# Designing a minibinder against Mutator mutT protein

The target is Mutator mutT protein (8-oxo-dGTPase) from Acetoanaerobium.

Target sequence: MILSTHCYIERDDQILMMHRIKKKNDIHMNRWVGLGGKMNPGETPEQCIIREIYEESNLKANSVKLHGFITFPDFMGDNDWYMFLFSCDDFSGDVIENEEGKLKWISKSDINQLNMLEGDKIFMEWMNKYNFFTARFTYKDDDLIDYSLDTII

Starting binder sequence: SRLTPEEVAEILRIFIDMFQSWSRQLVAALAAGAGGAEVEFLRQQIEAARKFIRRIAAKNGVPPSEYEEYLRDLAQ

Backbone model:
């Protein structure tokens, strides 16, 4: 079991996106993603995402909003991945890139044109539509082969 | 099943901790006279956590006696 967090940081009509170009064994290689990472032992999901935002962007998130909990069965081989999905529109500081990838503010109208995993486009739409959801996304390699929306609040 | 009983318990603990944290934030917000939008947000999060805990527990054969006591109202 892998527990992880993922966040879309928002400013005006823009989202801070990371272009993953620095790891060759990464399913997200040459893809655009939100910020996040694996939870450390003893972290809450909020503690994890605030730490990951700071480590990856130098931004200090003042608050984050939980939108969902997503399961990825057998993601990239032999582990089930579980992801806490957040947004953040209240932060301070200036963006400083780290070694994970290049960061860019992307207009919300341009998001669907980015090279993203297909499931990411789907649950980003659900974040705009629902207050909270749980879901499952099943990949074979980088192909989305099945998904379900389980709980809607 | 891909989840072991230990892994189920870990997911339940995480969501129970979130439920309790949001419940304490709601009590504090009400005491401070916070606006309706903040209160509504916290109530939705608390209810979502409660529903998820119960569903995951039922799917994995975890009896209510192992978790329902942690879902009690903090205003007792």
């Amino acid at each position: 079991m892998i527990l992880s967090t993922h966040c879309y940081i928002e400013r005006d009509d823009q989202i801070l996106m990371m272009h993953r170009i620095k790891k060759k064994n990464d399913i997200h290689m040459n893809r655009w993603v939100g910020l996040g990472g694996k939870m450390n032992p003893g972290e809450t999901p909020e503690q994890c995402i605030i730490r990951e935002i700071y480590e990856e962007s130098n931004l200090k998130a003042n608050s984050v909003k939980l939108h969902g909990f997503i399961t990825f069965p057998d993601f990239m081989g032999d582990n089930d991945w579980y992801m806490f999905l957040f947004s953040c529109d209240d932060f301070s500081g200036d963006v400083i890139e780290n070694e994970e990838g290049k960061l860019k503010w992307i207009s919300k109208s341009d998001i669907n044109q980015l090279n993203m995993l297909e499931g990411d486009k789907i649950f980003m739409e659900w974040m705009n539509k629902y207050n909270f959801f749980t879901a499952r996304f099943t990949y074979k390699d980088d192909d989305l082969i099945d998904y379900s929306l389980d709980t809607i609040i | 099943s891909r989840l072991t009983p230990e892994e189920v318990a870990e997911i339940l603990r995480i969501f129970i901790d979130m439920f309790q944290s949001w419940s304490r934030q709601l009590v504090a917000a009400l005491a401070a006279g916070a606006g309706g939008a903040e209160v509504e947000f916290l109530r939705q999060q608390i209810e979502a956590a409660r529903k998820f805990i119960r569903r995951i527990a039922a799917k994995n054969g975890v009896p209510p006696s192992e978790y329902e006591e942690y879902l009690r109202d903090l205003a007792q």

All structures and effects here are computed, not measured, with each effect judged by comparing predicted interfaces.

## The binder's two helices and leading loop

Q: What does E7V+E10F do to the starting binder?

A: It is predicted to weaken binding. In the first helix, E7 hydrogen-bonds to the backbone of the target's M1, and E10 rests against the target's M1 and L3. Valine cannot make that bond and phenylalanine adds bulk, but the mutant has no reliable placement to show which matters. The starting design remains the template, meaning the best design so far.

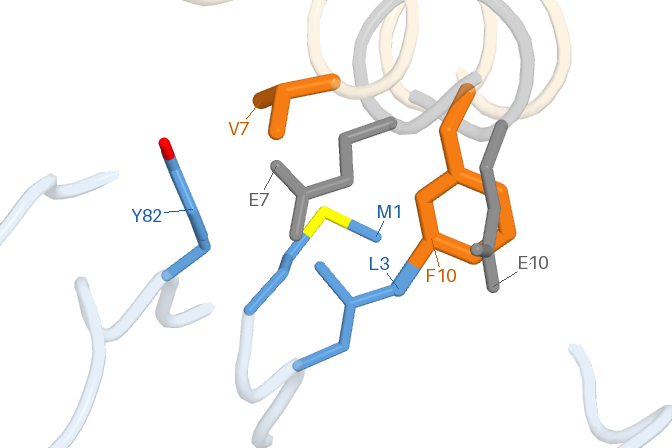
E7V and E10F near the target's M1, L3 and Y82, with old side chains gray, new ones orange and target residues blue. Each close-up shows one of several predicted models, with close polar atoms joined by dashes; only those that persist from model to model count as bonds in the text.

Q: How does F15Y+F52M fare?

A: This mutant comes out behind in the prediction, with its position uncertain. F15 in the first helix lies against the target's F69 and F84, while F52 in the second meets the target's F69 and T134. Adding a hydroxyl to one ring and removing the other may spoil the fit to this oily surface.

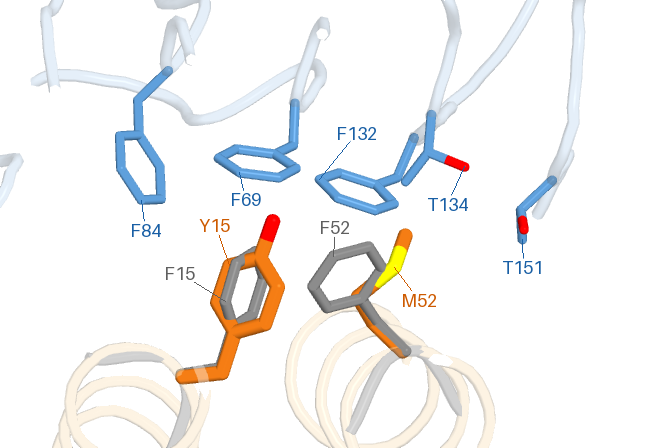
F15Y and F52M, overlaid on the template's pose, by the target's F69, F84 and T134.

Q: What is the effect of R2Q+I11W?

A: The pair is predicted to be harmful, and no dependable complex emerges. R2, in the leading loop, forms salt bridges with the target's D74 and D80, which neutral glutamine cannot do. I11 sits against the target's M1 and Y82, where tryptophan may be too large.

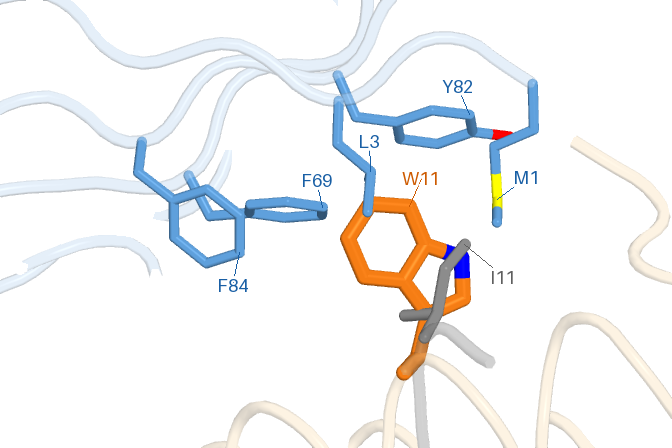
I11W among the target's M1, L3, F69, Y82 and F84.

Q: What about F15L+R55M?

A: It is expected to reduce affinity. Leucine offers the target's F69 and F84 less surface than F15 does, and methionine cannot reproduce the hydrogen bonds from R55 to the target's T134 and T151. Either loss could matter, though the mutant's placement is too uncertain to say.

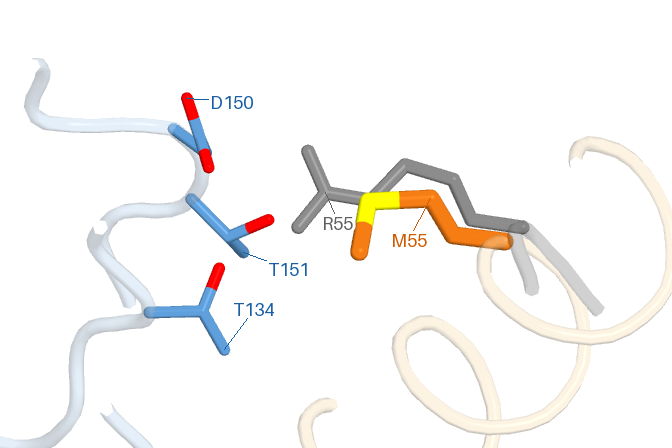
R55M, overlaid on the template's pose, beside the target's T134, D150 and T151.

Q: How does M18Y+W22R compare with the template?

A: It is predicted to weaken binding, and the model cannot place it with confidence. M18 and W22 both cover the target's L66, with M18 also reaching the target's F84. A rigid ring and a charged side chain plausibly suit this hydrophobic patch less well than flexible methionine and broad tryptophan.

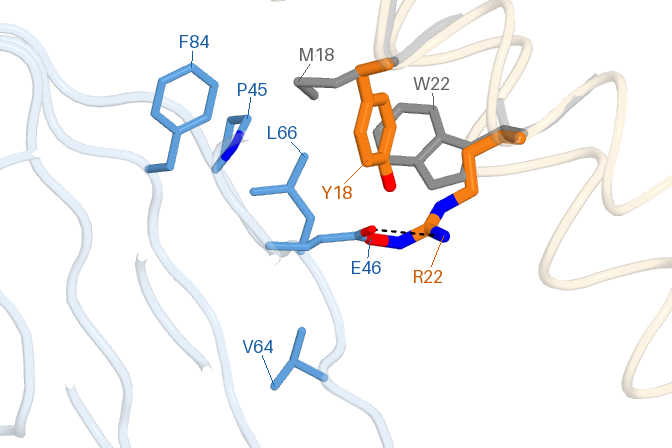
M18Y and W22R near the target's P45, E46, L66 and F84.

## The edges of the interface

Q: What happens with R2Y+Q44D?

A: The pair is predicted to be harmless, bringing no gain, so the template stays. Y2 keeps no steady hold on the target, and D44 only grazes the target's K65 and N131, losing the hydrogen bond from Q44 to N131. Small shifts, such as the binder's I11 reaching the target's F69, may compensate. The R2 salt bridges look dispensable, which casts suspicion on I11W in the earlier pair.

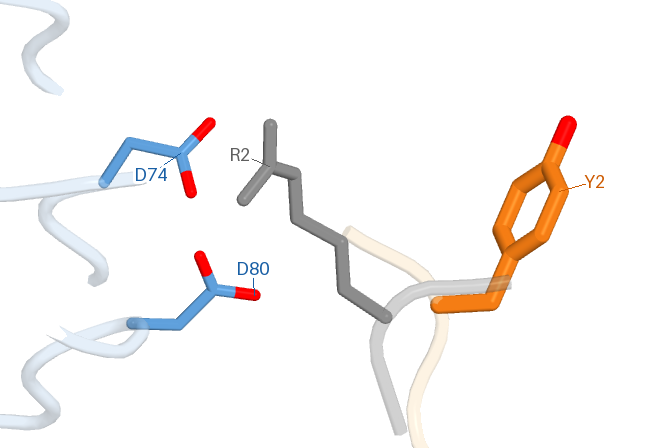
R2Y beside the target's D74 and D80.

Q: And E10I+Q44R?

A: This mutant comes out behind in the prediction, without a trustworthy placement. Isoleucine puts a branched side chain where E10 meets the target's M1 and L3. Arginine replaces the glutamine bonded to the target's N131 and may be repelled by the target's nearby K65.

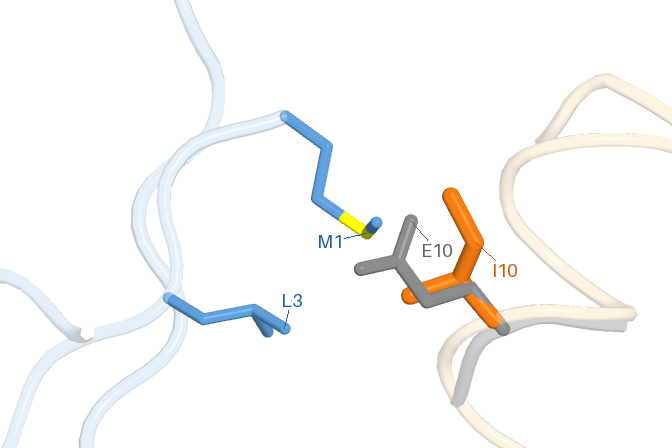
E10I, overlaid on the template's pose, next to the target's M1 and L3.

Q: What does E10R+A48I do?

A: It is predicted to strengthen binding and becomes the template. R10 keeps contact with the target's M1 but not L3. In the second helix, A48 touches the target's F132 and I153, whereas I48 settles on F132. The binder's F15 and F52 now reach that ring too, and its I11 meets the target's F69. This fuller hydrophobic cluster may outweigh the hydrogen bonds lost from the binder's E7 and Q44, though neither mutation can be credited alone.

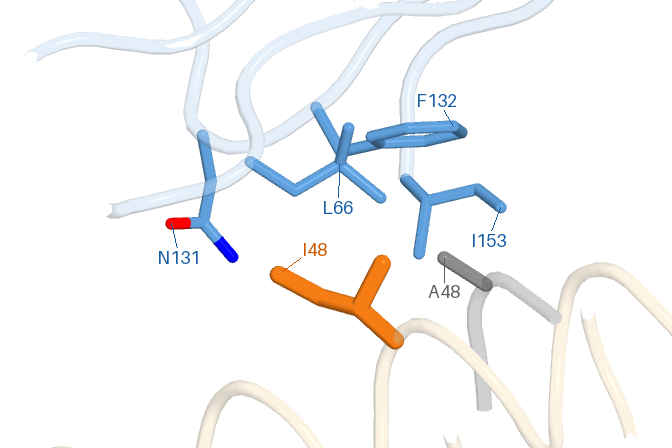
A48I with the target's L66, N131, F132 and I153.

Q: How does Q44E+A57G fare?

A: It is expected to enhance affinity, and both mutations are carried forward. Q44 has no steady contact in the template, while E44 brushes the target's K65 and N131. Position 57 stays clear of the target, and the binder's R10 slips off the target's M1. Attraction between glutamate and lysine may help, but such light contacts do not explain the gain.

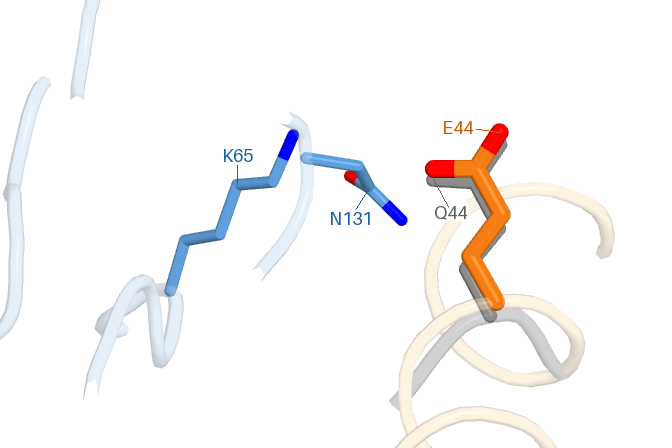
Q44E near the target's K65 and N131.

## Around the target's aromatic patch

Q: What is the effect of Q45F+I48Y?

A: The mutant comes out far behind in the prediction and has no credible placement. Q45 lies lightly along the target's V64, K65 and L66, and I48 rests on the target's F132. Two large rings a helical turn apart may prevent the second helix from lying close.

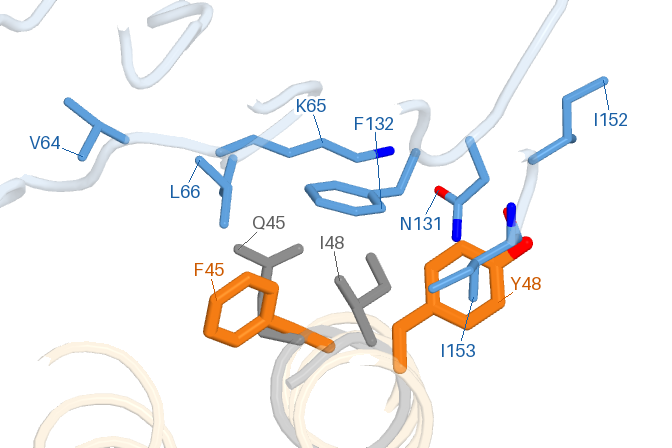
Q45F and I48Y, overlaid on the template's pose, by the target's V64, K65, L66 and F132.

Q: What about I11M+R55N?

A: It is predicted to weaken binding greatly. I11 touches the target's M1 and F69, while M11 trades M1 for the target's Y82. The short N55 scarcely reaches the target's T151, on which R55 rests. The binder's R10 also loses the target's L3, and its F15 loses the target's F132, suggesting a loosening beyond the mutated sites.

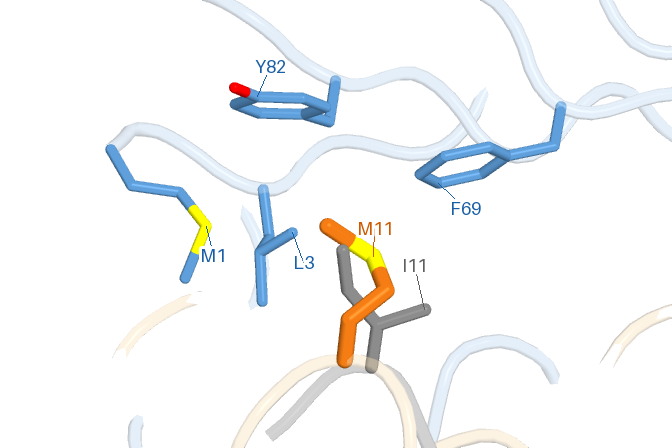
I11M among the target's M1, L3, F69 and Y82.

Q: What does R10E+I48A, which restores two starting residues, do?

A: It is expected to reduce affinity sharply. E10 touches the target's M1, whereas R10 in this template touches the target's L3. A48 still meets the target's F132, and the binder's S1 gains a hydrogen bond to the target's D74. These contacts hardly explain the drop, although alanine offers the ring much less surface. The result supports R10 and I48 as a pair.

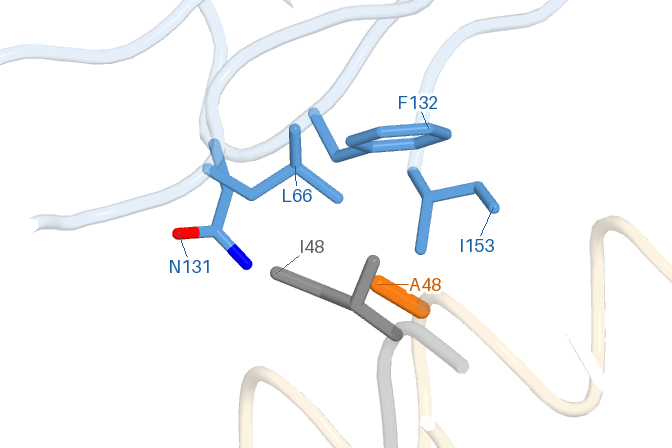
I48A beside the target's L66, N131, F132 and I153.

Q: How does I11Y+M18F compare?

A: It is predicted to be very harmful, leaving the binder's position unresolved. I11 fits against the target's M1 and F69, and M18 against the target's P45, L66 and F84. As with the earlier mutants carrying I11W and M18Y, rings may be too bulky or rigid here.

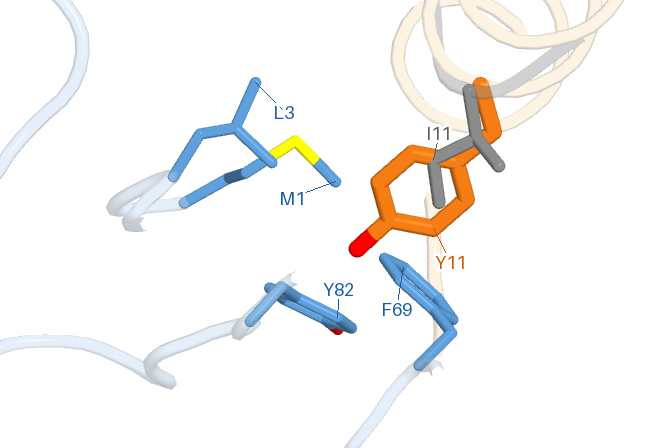
I11Y, overlaid on the template's pose, with the target's M1, L3, F69 and Y82.

Q: And W22N+I48A?

A: This mutant falls far behind in the prediction, with no reliable complex. W22 covers the target's L66 and I48 covers the target's F132. Both replacements are smaller, and asparagine is polar, so the pair probably strips hydrophobic packing from both helices.

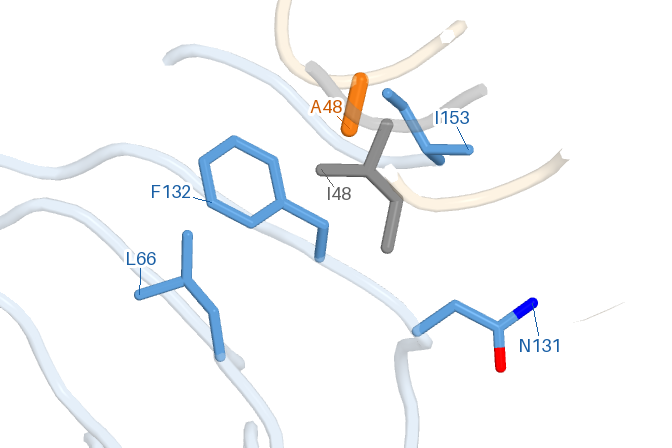
I48A near the target's L66, N131, F132 and I153.

## The rim near the target's K65 and Y82

Q: What happens with E38R+F41Q?

A: The pair is predicted to be helpful and enters the template. E38 has no steady contact, while R38 just reaches the target's S63. F41 leans on the target's K65, whereas Q41 skims the target's S63, V64 and K65. Glutamine may suit this polar rim better than a ring does, but the contacts are too faint to establish a cause.

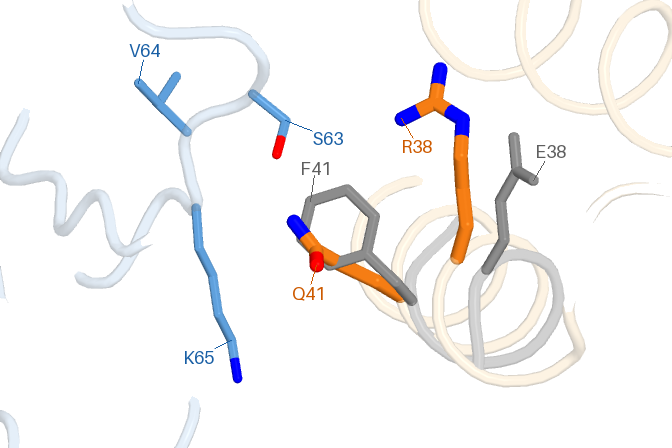
E38R and F41Q along the target's S63, V64 and K65.

Q: What does L3Y+K51R do?

A: It is predicted to be harmless but no improvement, and is not kept. The binder's Y3 lies against the target's Y82, as its leucine does, and R51 meets the target's I153, as K51 does. The binder's E7 gains a hydrogen bond to the target's Y82, with no evident benefit. Both sites seem to tolerate a swap that preserves their packing.

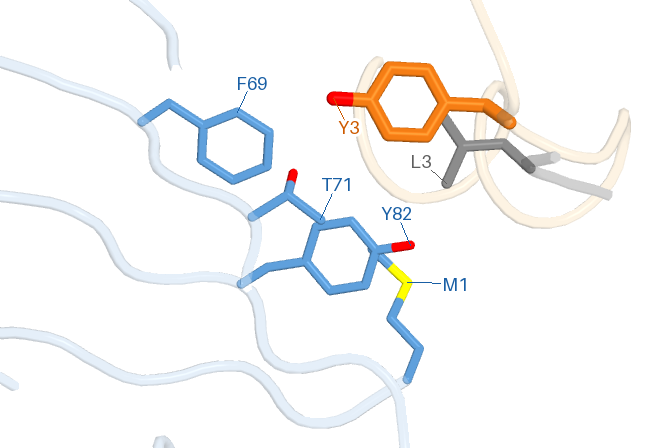
L3Y near the target's M1, F69, T71 and Y82.

Q: How does E7V+I56F fare?

A: It is predicted to strengthen binding and becomes the template. E7 touches the target's M1, while V7 touches both M1 and the target's Y82, which the binder's I11 now reaches too. Position 56 has no steady target contact with either residue. Valine's hydrophobic fit is the visible change, though F56 could act indirectly. E7V also appears in the first mutant, so its partner mutation or the surrounding sequence apparently matters.

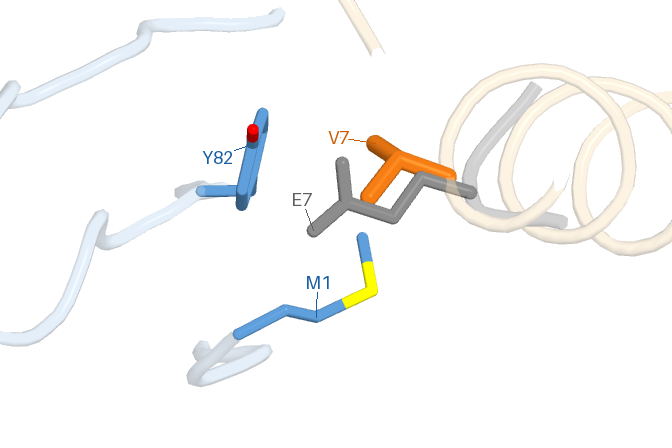
E7V beside the target's M1 and Y82.

## Polar contacts at the target's E46 and K65

Q: What is the effect of Q25N+Q45Y?

A: It is expected to reduce affinity substantially. Q25 hydrogen-bonds to the target's E46, and the shorter N25 loses that contact. Q45 lies against the target's K65 and L66, but Y45 keeps only K65. The binder's Q41 also loses the hydrogen bond it makes in this template to the backbone of the target's V64, and its I11 leaves the target's M1. A ring at 45 may again disturb how the helix sits.

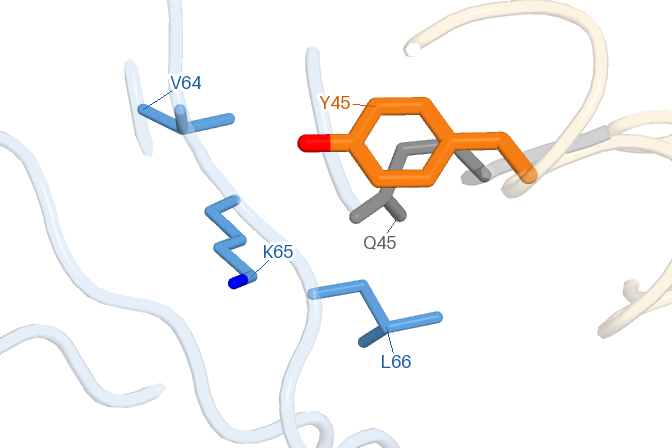
Q45Y by the target's V64, K65 and L66.

Q: What about S21D+E44S?

A: The mutant comes out level in the prediction, so the template stays. S21 only brushes the target's E46, and D21 places a like charge near it. E44 forms a salt bridge with the target's K65 in this template, whereas S44 merely grazes the target's N131. Both changes look unfavorable, so the contacts do not explain the outcome, though charges at an edge may count for little.

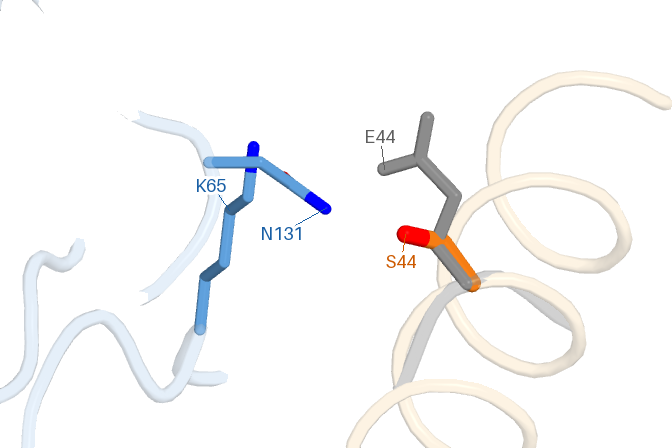
E44S near the target's K65 and N131.

## The best design

The best design carries E7V+E10R+E38R+F41Q+Q44E+A48I+I56F+A57G. It comes out far ahead of the start in the prediction, and its interface is modelled with confidence.

Final binder sequence: SRLTPEVVARILRIFIDMFQSWSRQLVAALAAGAGGARVEQLREQIEIARKFIRRFGAKNGVPPSEYEEYLRDLAQ

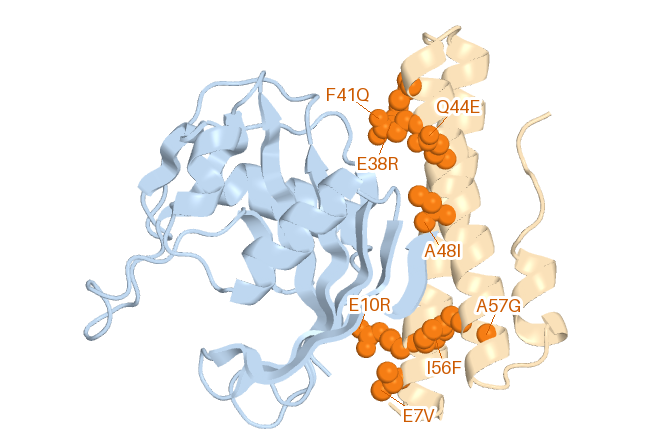
The whole final complex, with the target pale blue, the binder pale orange and side chains that differ from the start as orange spheres.

## What this target wants from a binder

The predictions favor close hydrophobic packing across the target's L66, F69, F84 and F132. The binder supplies phenylalanines at 15 and 52, isoleucines at 11, 14 and 48, a flexible methionine at 18 and a tryptophan at 22. A small hydrophobic valine at 7 extends this cover over the target's M1 and Y82.

Around that core, the predictions favor long polar side chains. The binder's Q25 and W22 hydrogen-bond to the target's E46, and its Q41 and R55 to the backbone of the target's V64 and I152, respectively. Its Q45 lies along the target's K65 and L66, and its R10 rests on the target's M1. Salt bridges from binder positions 2 and 44 appear optional, and positions 3, 21 and 51 show some tolerance.

Because every mutant changes two residues, the warnings are inferences from pairs. The predictions disfavor rings at binder positions 11, 18 and 45, and either alanine or tyrosine at 48. They also disfavor shortening Q25 or R55, and replacing F15, W22 or F52 with the side chains tried here.